# Variants of a minibinder against SecB

The target is the protein-export protein SecB from Pseudomonas putida.

Target sequence: MTDQQTNGAAAEDNSPQFSLQRIYVRDLSFEAPKSPQIFRQTWEPSVALDLNTKQKSLEGDFHEVVLTLSVTVKNGDEVAFIAEVQQAGIFLIANLDAPSMSHTLGAFCPNILFPYAREALDSLVTRGSFPALMLSPVNFDALYAQEMQRMQEAGEAPTVQ

Starting binder sequence: DLERLSLEELRAEFLREMSRAYVEFLKESPDPEEFERFMEAMRRAFEAFEAFLERLRRERAAQ

Every structure and binding outcome described here is computed rather than measured.

## p.Phe46Glu

In the starting binder, which serves as the first template, Phe46 of helix 2 rests against target Phe108 and Asn111. Its replacement by glutamate is computed to be favorable, and the variant becomes the template. Glu46 only grazes target Asn111 and Pro115, but binder Met39 gains contacts with target Ala107, Phe108 and Asn111. Binder Arg11 loses its salt bridge to target Glu119, and binder Glu47 and Glu50 stop packing against target Pro137 and Pro115, respectively. Removing the bulky ring may let helix 2 settle more closely around Met39.

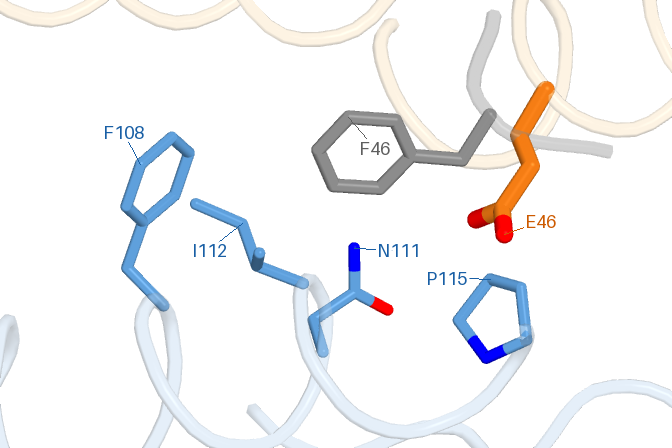
The p.Phe46Glu site, with the old side chain in gray, the new one in orange, and target Phe108, Asn111, Ile112 and Pro115 in blue. Dashes in these pictures mark polar contacts in a single prediction; only those that persist from model to model count as bonds in the text.

## p.Arg43Gly

Glycine replaces binder Arg43, a helix 2 residue that lies against target Asn139 and hydrogen-bonds to it. Predicted binding is greatly reduced, and the binder cannot be placed reliably. Glycine has no side chain to reach the target loop and tends to destabilize helices, so either effect could contribute.

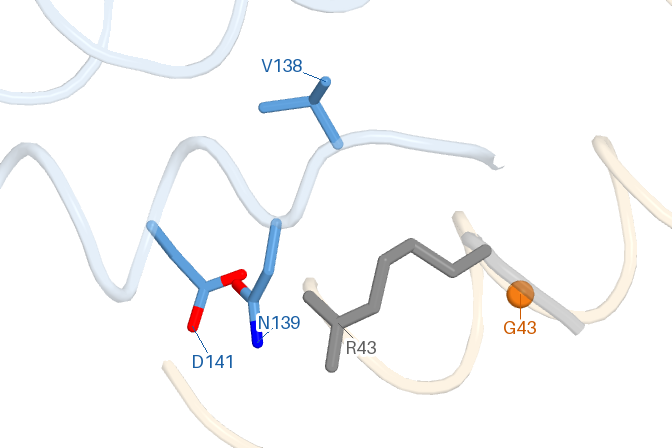
The p.Arg43Gly variant overlaid on the template pose, beside target Val138, Asn139 and Asp141.

## p.Tyr22Phe + p.Ser29Glu

Binder Tyr22, in helix 1, hydrogen-bonds to target Thr104 and contacts target Phe108, whereas Ser29, in the binder's loop, has no stable partner. Introducing phenylalanine and glutamate is computed to be strongly unfavorable, with no dependable model of the complex. Loss of the tyrosine hydroxyl is a plausible cause, although the added loop charge cannot be excluded.

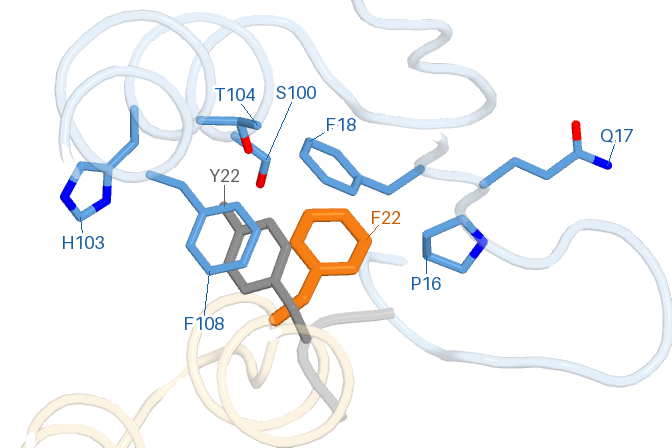
The p.Tyr22Phe site with target His103, Thr104 and Phe108.

## p.Arg11Thr + p.Leu15Met

Both mutations alter helix 1 residues that lean on target Tyr116. Together they sharply reduce predicted binding and leave the binder's placement uncertain. Threonine is much shorter than arginine and less suited to a helix, so it may fail to cover the target ring, but its effect is not separated from that of methionine.

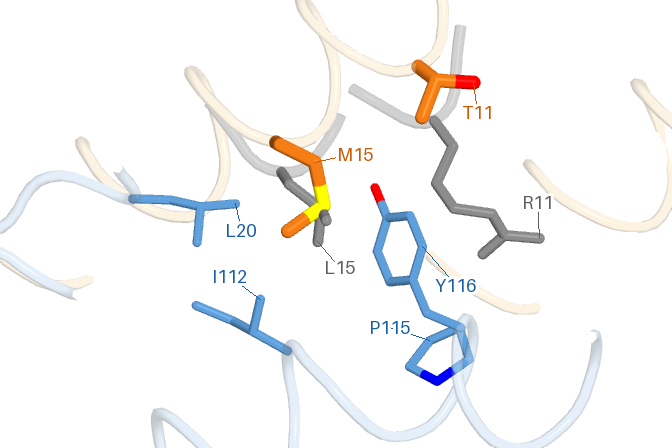
Mutations p.Arg11Thr + p.Leu15Met near target Leu20, Ile112, Pro115 and Tyr116.

## p.Ser19Phe + p.Lys27Arg + p.Phe35Met

In helix 1, Ser19 meets target Phe18 and Lys27 meets target Pro16; in helix 2, Phe35 contacts target His103, Ala107 and Asp141. The triple variant is computed to be unfavorable. Phe19 reaches target Pro16, Phe18, Leu96, Thr104 and Phe108, while Arg27 only brushes target Pro16 and Met35 lacks the Ala107 contact. The binder shifts, gaining hydrogen bonds to the target backbone, but its Val23, Leu26 and Met39 lose target Phe18, Leu96 and Phe108, respectively. The new ring may make its contacts at the expense of established packing.

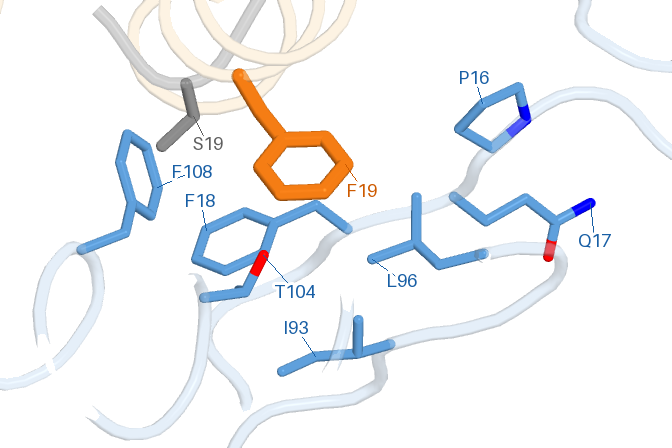
The p.Ser19Phe site among target Pro16, Phe18, Leu96, Thr104 and Phe108.

## p.Ala12Arg + p.Glu36Ser

Ala12 in helix 1 makes no persistent target contact, and Glu36 in helix 2 holds a negative charge close to target Asp141. With arginine and serine in their places, predicted binding is improved, and both mutations enter the template. Arg12 lightly touches target Leu20, Gln21 and Tyr116, Ser36 skims target Asp141, and binder Val23 gains a contact with target Gln17. Relief of charge repulsion is a reasonable explanation, though the arginine may also contribute.

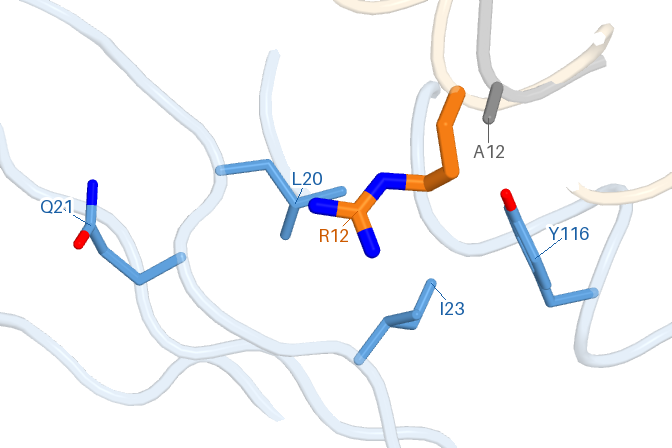
The p.Ala12Arg site with target Leu20, Gln21, Ile23 and Tyr116.

## p.Leu15Asn + p.Lys27Arg + p.Glu46Asp

In the current template, Leu15 packs against target Ile112 and Tyr116, Lys27 lies along target Ser15 and Pro16, and Glu46 hydrogen-bonds to target Asn111. This combination is computed to be favorable and becomes the template.

Asn15 forms a hydrogen bond to target Tyr116, Arg27 retains target Pro16, and Asp46 preserves the bond to target Asn111. Binder Arg11 gains target Pro115, while binder Arg43 loses a salt bridge to target Asp141. The gain may reflect a polar partner for the target tyrosine, but none of the three mutations is tested alone.

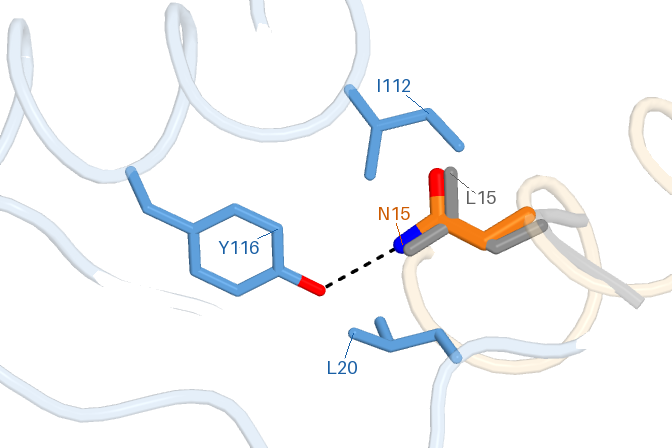
The p.Leu15Asn site next to target Leu20, Ile112 and Tyr116.

## p.Val23Tyr + p.Arg43Lys

Val23 of helix 1 fits against target Pro16, Gln17 and Phe18, and binder Arg43 bonds to target Asn139. Predicted binding is much reduced by the pair of mutations, and no reliable bound arrangement emerges. Tyrosine may be too large for the valine site, while lysine keeps the charge of arginine but lacks its reach and hydrogen-bonding geometry.

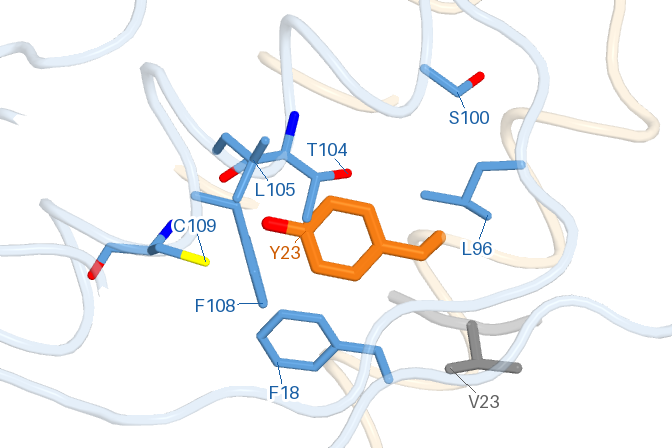
Mutation p.Val23Tyr overlaid on the template pose, with target Phe18, Leu96, Thr104 and Phe108.

## p.Tyr22Val + p.Val23Asp

Binder Tyr22 now hydrogen-bonds to target His103 and Thr104 and rests on target Phe108, while its neighbor Val23 covers target Pro16 through Phe18. Changing them to valine and aspartate is computed to be highly unfavorable. The new contacts are uncertain, but valine cannot supply the tyrosine's hydrogen bonds, and aspartate would probably be costly to bury against a largely nonpolar patch.

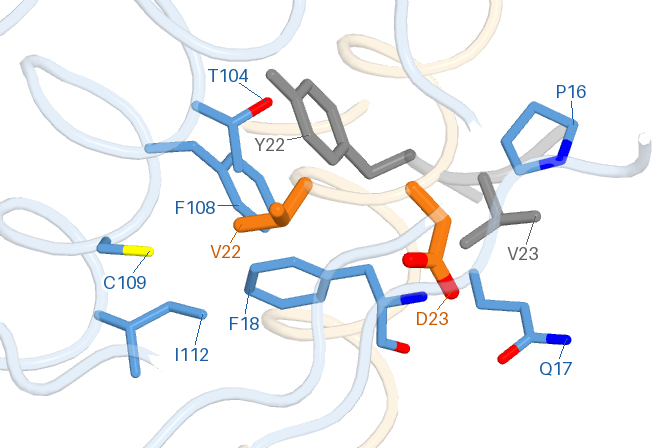
Mutations p.Tyr22Val + p.Val23Asp overlaid on the template pose, near target Pro16, Phe18, Thr104 and Phe108.

## p.Asn15Trp + p.Glu50Val

Hydrophobic residues replace binder Asn15, which bonds to target Tyr116, and Glu50 of helix 2, which just reaches target Pro115. The result is a large reduction in predicted binding. Trp15 contacts target Ile112 without the hydrogen bond, and Val50 grazes target Arg118. Binder Arg11, Leu26 and Phe35 lose target Pro115, Pro16 and Ser100, respectively. These scattered losses suggest that the variant sits less snugly, perhaps because of the bulky indole.

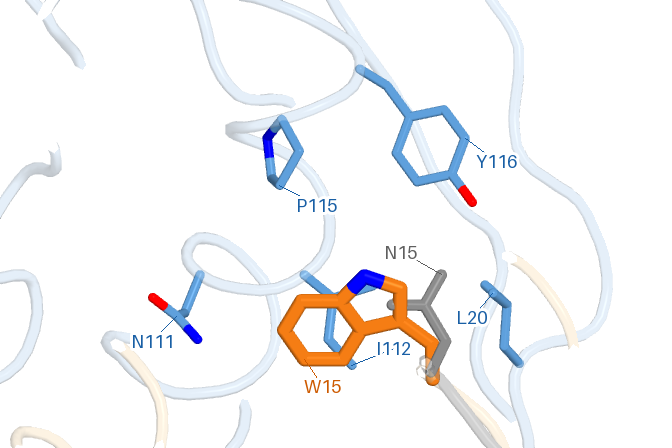
The p.Asn15Trp site with target Leu20, Ile112, Pro115 and Tyr116.

## p.Arg11Met + p.Phe35Ser

This variant changes binder Arg11, which lies over target Pro115 and Tyr116, and binder Phe35, which meets target Ser100 and His103. It is computed to be very unfavorable and yields no trustworthy placement. Losing a charged group at one site and an aromatic ring at the other may loosen both helices, in unknown proportions.

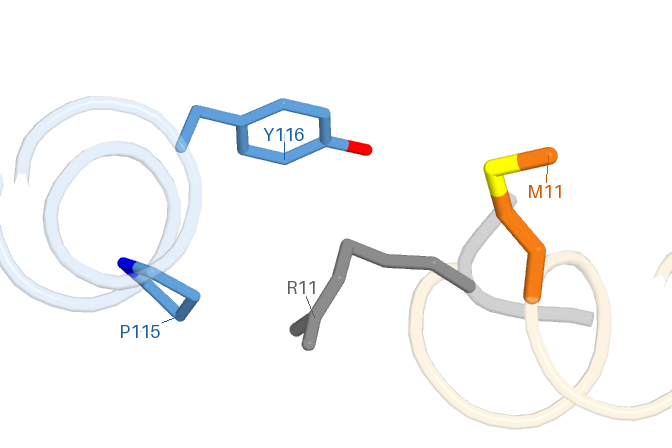
Mutation p.Arg11Met overlaid on the template pose, beside target Pro115 and Tyr116.

## p.Tyr22Arg + p.Glu50Arg

Arginine replaces both binder Tyr22, the partner of target His103, Thr104 and Phe108, and binder Glu50, in marginal contact with target Pro115. Predicted binding is severely reduced, and the interface is poorly defined. A flexible cation probably substitutes badly for the tyrosine ring, although the charge reversal at position 50 could also matter.

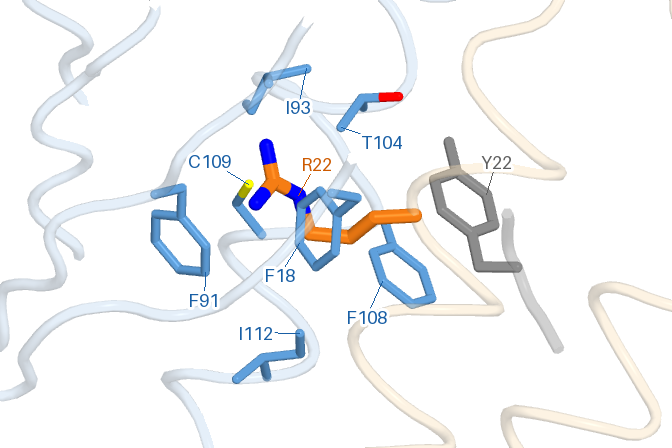
Mutation p.Tyr22Arg overlaid on the template pose, with target Phe18, Thr104, Phe108 and Ile112.

## p.Tyr22His + p.Val23Ala

Smaller residues replace binder Tyr22, at target His103, Thr104 and Phe108, and binder Val23, at target Pro16 through Phe18. The pair is computed to be strongly unfavorable, leaving the binder without a clear orientation. Histidine is aromatic and polar but may be too short to reproduce the tyrosine's bonds, and alanine offers less packing surface than valine.

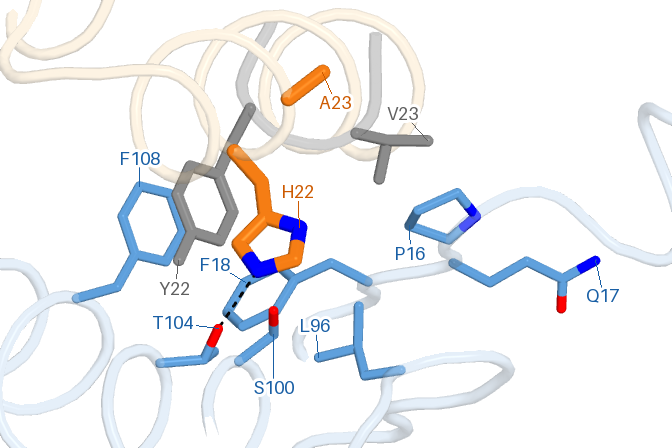
Mutations p.Tyr22His + p.Val23Ala near target Pro16, Gln17, Phe18, Thr104 and Phe108.

## p.Arg27Ile

Binder Arg27, near the end of helix 1, contacts target Pro16. Changing it alone to isoleucine greatly reduces predicted binding. Ile27 still packs against that proline, while binder Phe35 loses target Ser100. These modest differences do not explain so large an effect, although the position may prefer a long, positively charged side chain.

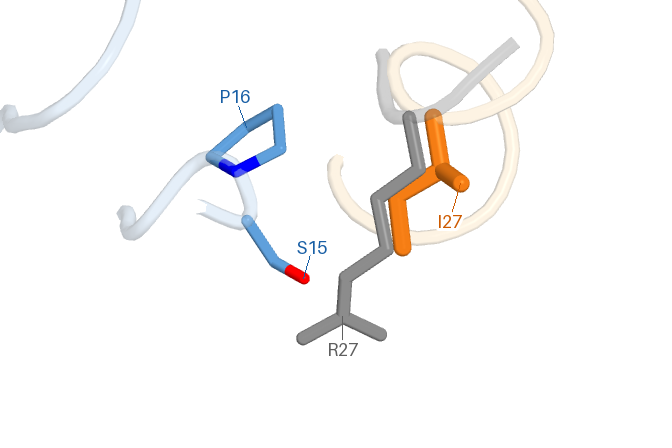
The p.Arg27Ile site beside target Ser15 and Pro16.

## p.Tyr22His + p.Pro32Phe

Histidine at binder position 22, where tyrosine bonds to target His103 and Thr104, is paired with phenylalanine in place of Pro32, a helix 2 residue with no consistent target contact. Predicted binding is again far lower, and no credible complex results. The mutation shared with the earlier histidine variant points toward position 22, but removing proline could also alter the start of helix 2.

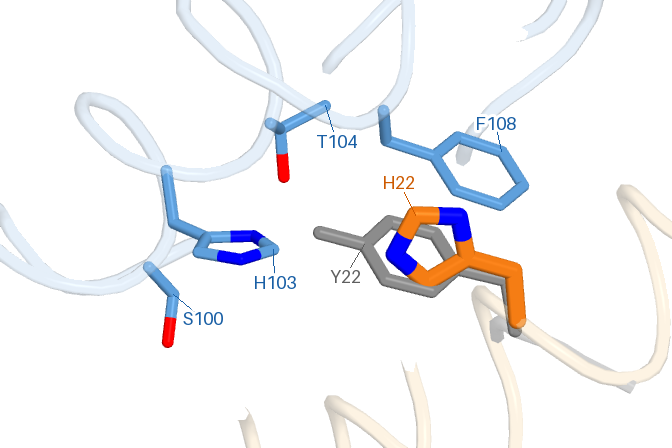
Mutation p.Tyr22His overlaid on the template pose, with target Ser100, His103, Thr104 and Phe108.

## p.Tyr22Arg + p.Phe35Ser + p.Arg43Gln

Binder Tyr22 and Phe35 both engage the target helix bearing His103, and binder Arg43 holds the target loop at Asn139. Replacing all three is computed to be highly unfavorable, and the new contacts cannot be assigned. Removing both rings probably weakens packing on that helix, while glutamine may fall short of the loop.

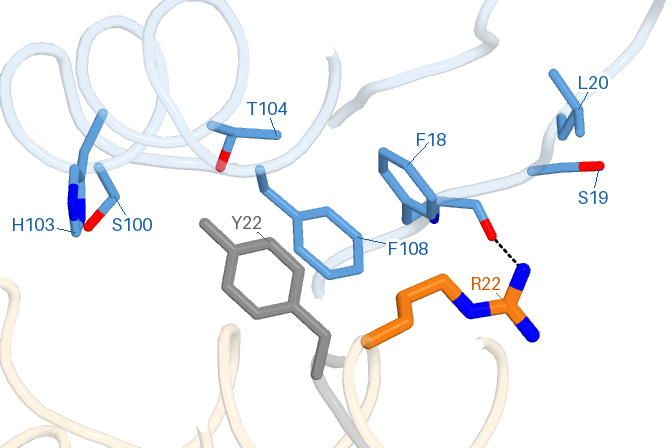
The p.Tyr22Arg site with target Phe18, His103, Thr104 and Phe108.

## p.Met18Asp + p.Tyr22His + p.Phe35Ala

Met18 of helix 1 lightly touches target Phe108, on which binder Tyr22 also rests, and binder Phe35 contacts target Ser100 and His103. These mutations sharply reduce predicted binding, with no well-defined bound position. A charge near the target's aromatic ring, combined with smaller side chains nearby, plausibly undermines hydrophobic packing.

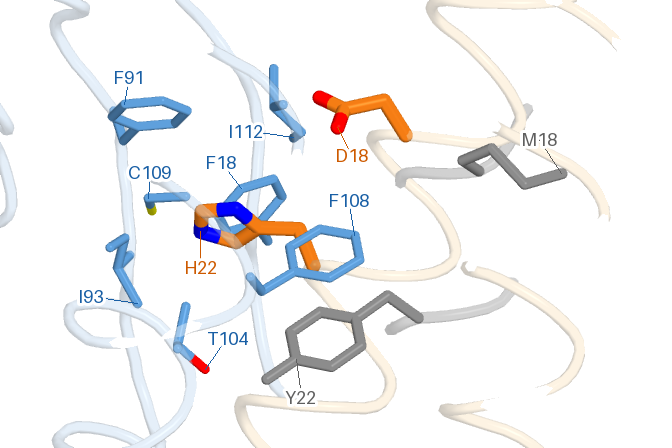
Mutations p.Met18Asp + p.Tyr22His overlaid on the template pose, near target Phe18, Thr104, Phe108 and Ile112.

## p.Val23Ala + p.Leu26Phe + p.Phe38Ile

In helix 1, Val23 covers target Pro16 through Phe18 and Leu26 meets target Pro16 and Leu96; Phe38 of helix 2 brushes target Phe108. Exchanging them for other nonpolar residues is computed to be very unfavorable. The binder cannot be positioned with confidence, which suggests that side-chain shape matters here as well as hydrophobicity.

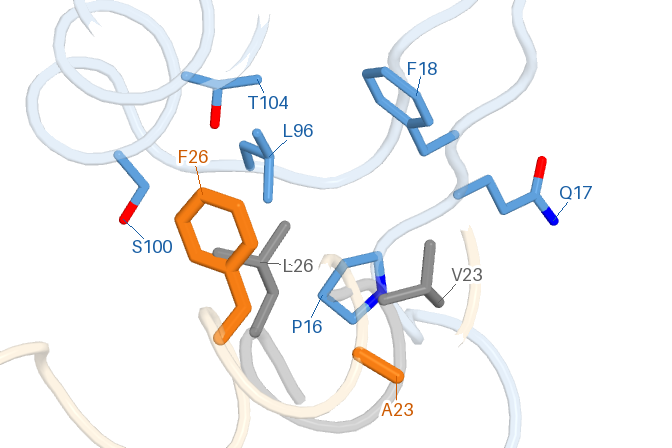
Mutations p.Val23Ala + p.Leu26Phe with target Pro16, Gln17, Phe18 and Leu96.

## Resulting design

The best design carries p.Ala12Arg + p.Leu15Asn + p.Lys27Arg + p.Glu36Ser + p.Phe46Asp, and its predicted binding is greatly improved over the start.

Final binder sequence: DLERLSLEELRREFNREMSRAYVEFLRESPDPEEFSRFMEAMRRADEAFEAFLERLRRERAAQ

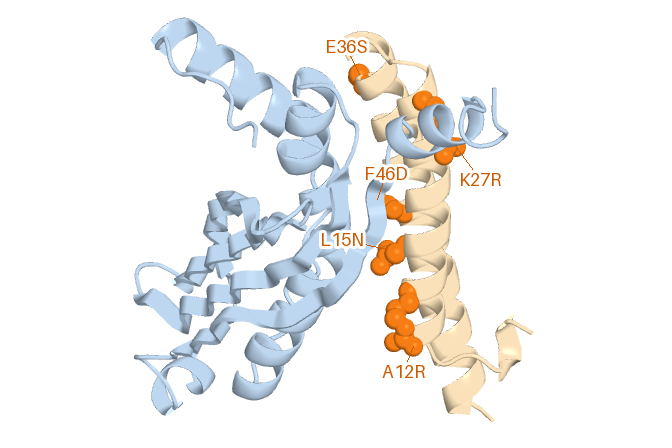
The final complex, with the target in pale blue, the binder in pale orange and side chains that differ from the start as orange spheres.

## What the predictions favor against SecB

The predictions favor a closely fitted nonpolar center with a tyrosine at binder position 22, whose ring meets target Phe108 and which hydrogen-bonds to target His103 and Thr104. Every variant lacking it has far lower predicted binding, although each carries other mutations. Binder Phe35, Met39 and Met42 add hydrophobic packing along target residues 100 to 111. A small residue at binder position 19, with aliphatic Val23 and Leu26, suits the patch formed by target Pro16, Phe18 and Leu96.

Around this center, the favored binder residues are polar: Asn15 bonds to target Tyr116, Arg43 to target Asn139 and Asp46 to target Asn111. Long basic side chains at binder positions 11 and 27 lie against target Pro115 and Pro16, respectively.

Single mutations argue against phenylalanine at binder position 46, glycine at 43 and isoleucine at 27. With less certainty, the combined variants argue against large aromatic residues at 15, 19, 23 and 26, small residues at 35, and negative charge either in the nonpolar center or beside target Asp141.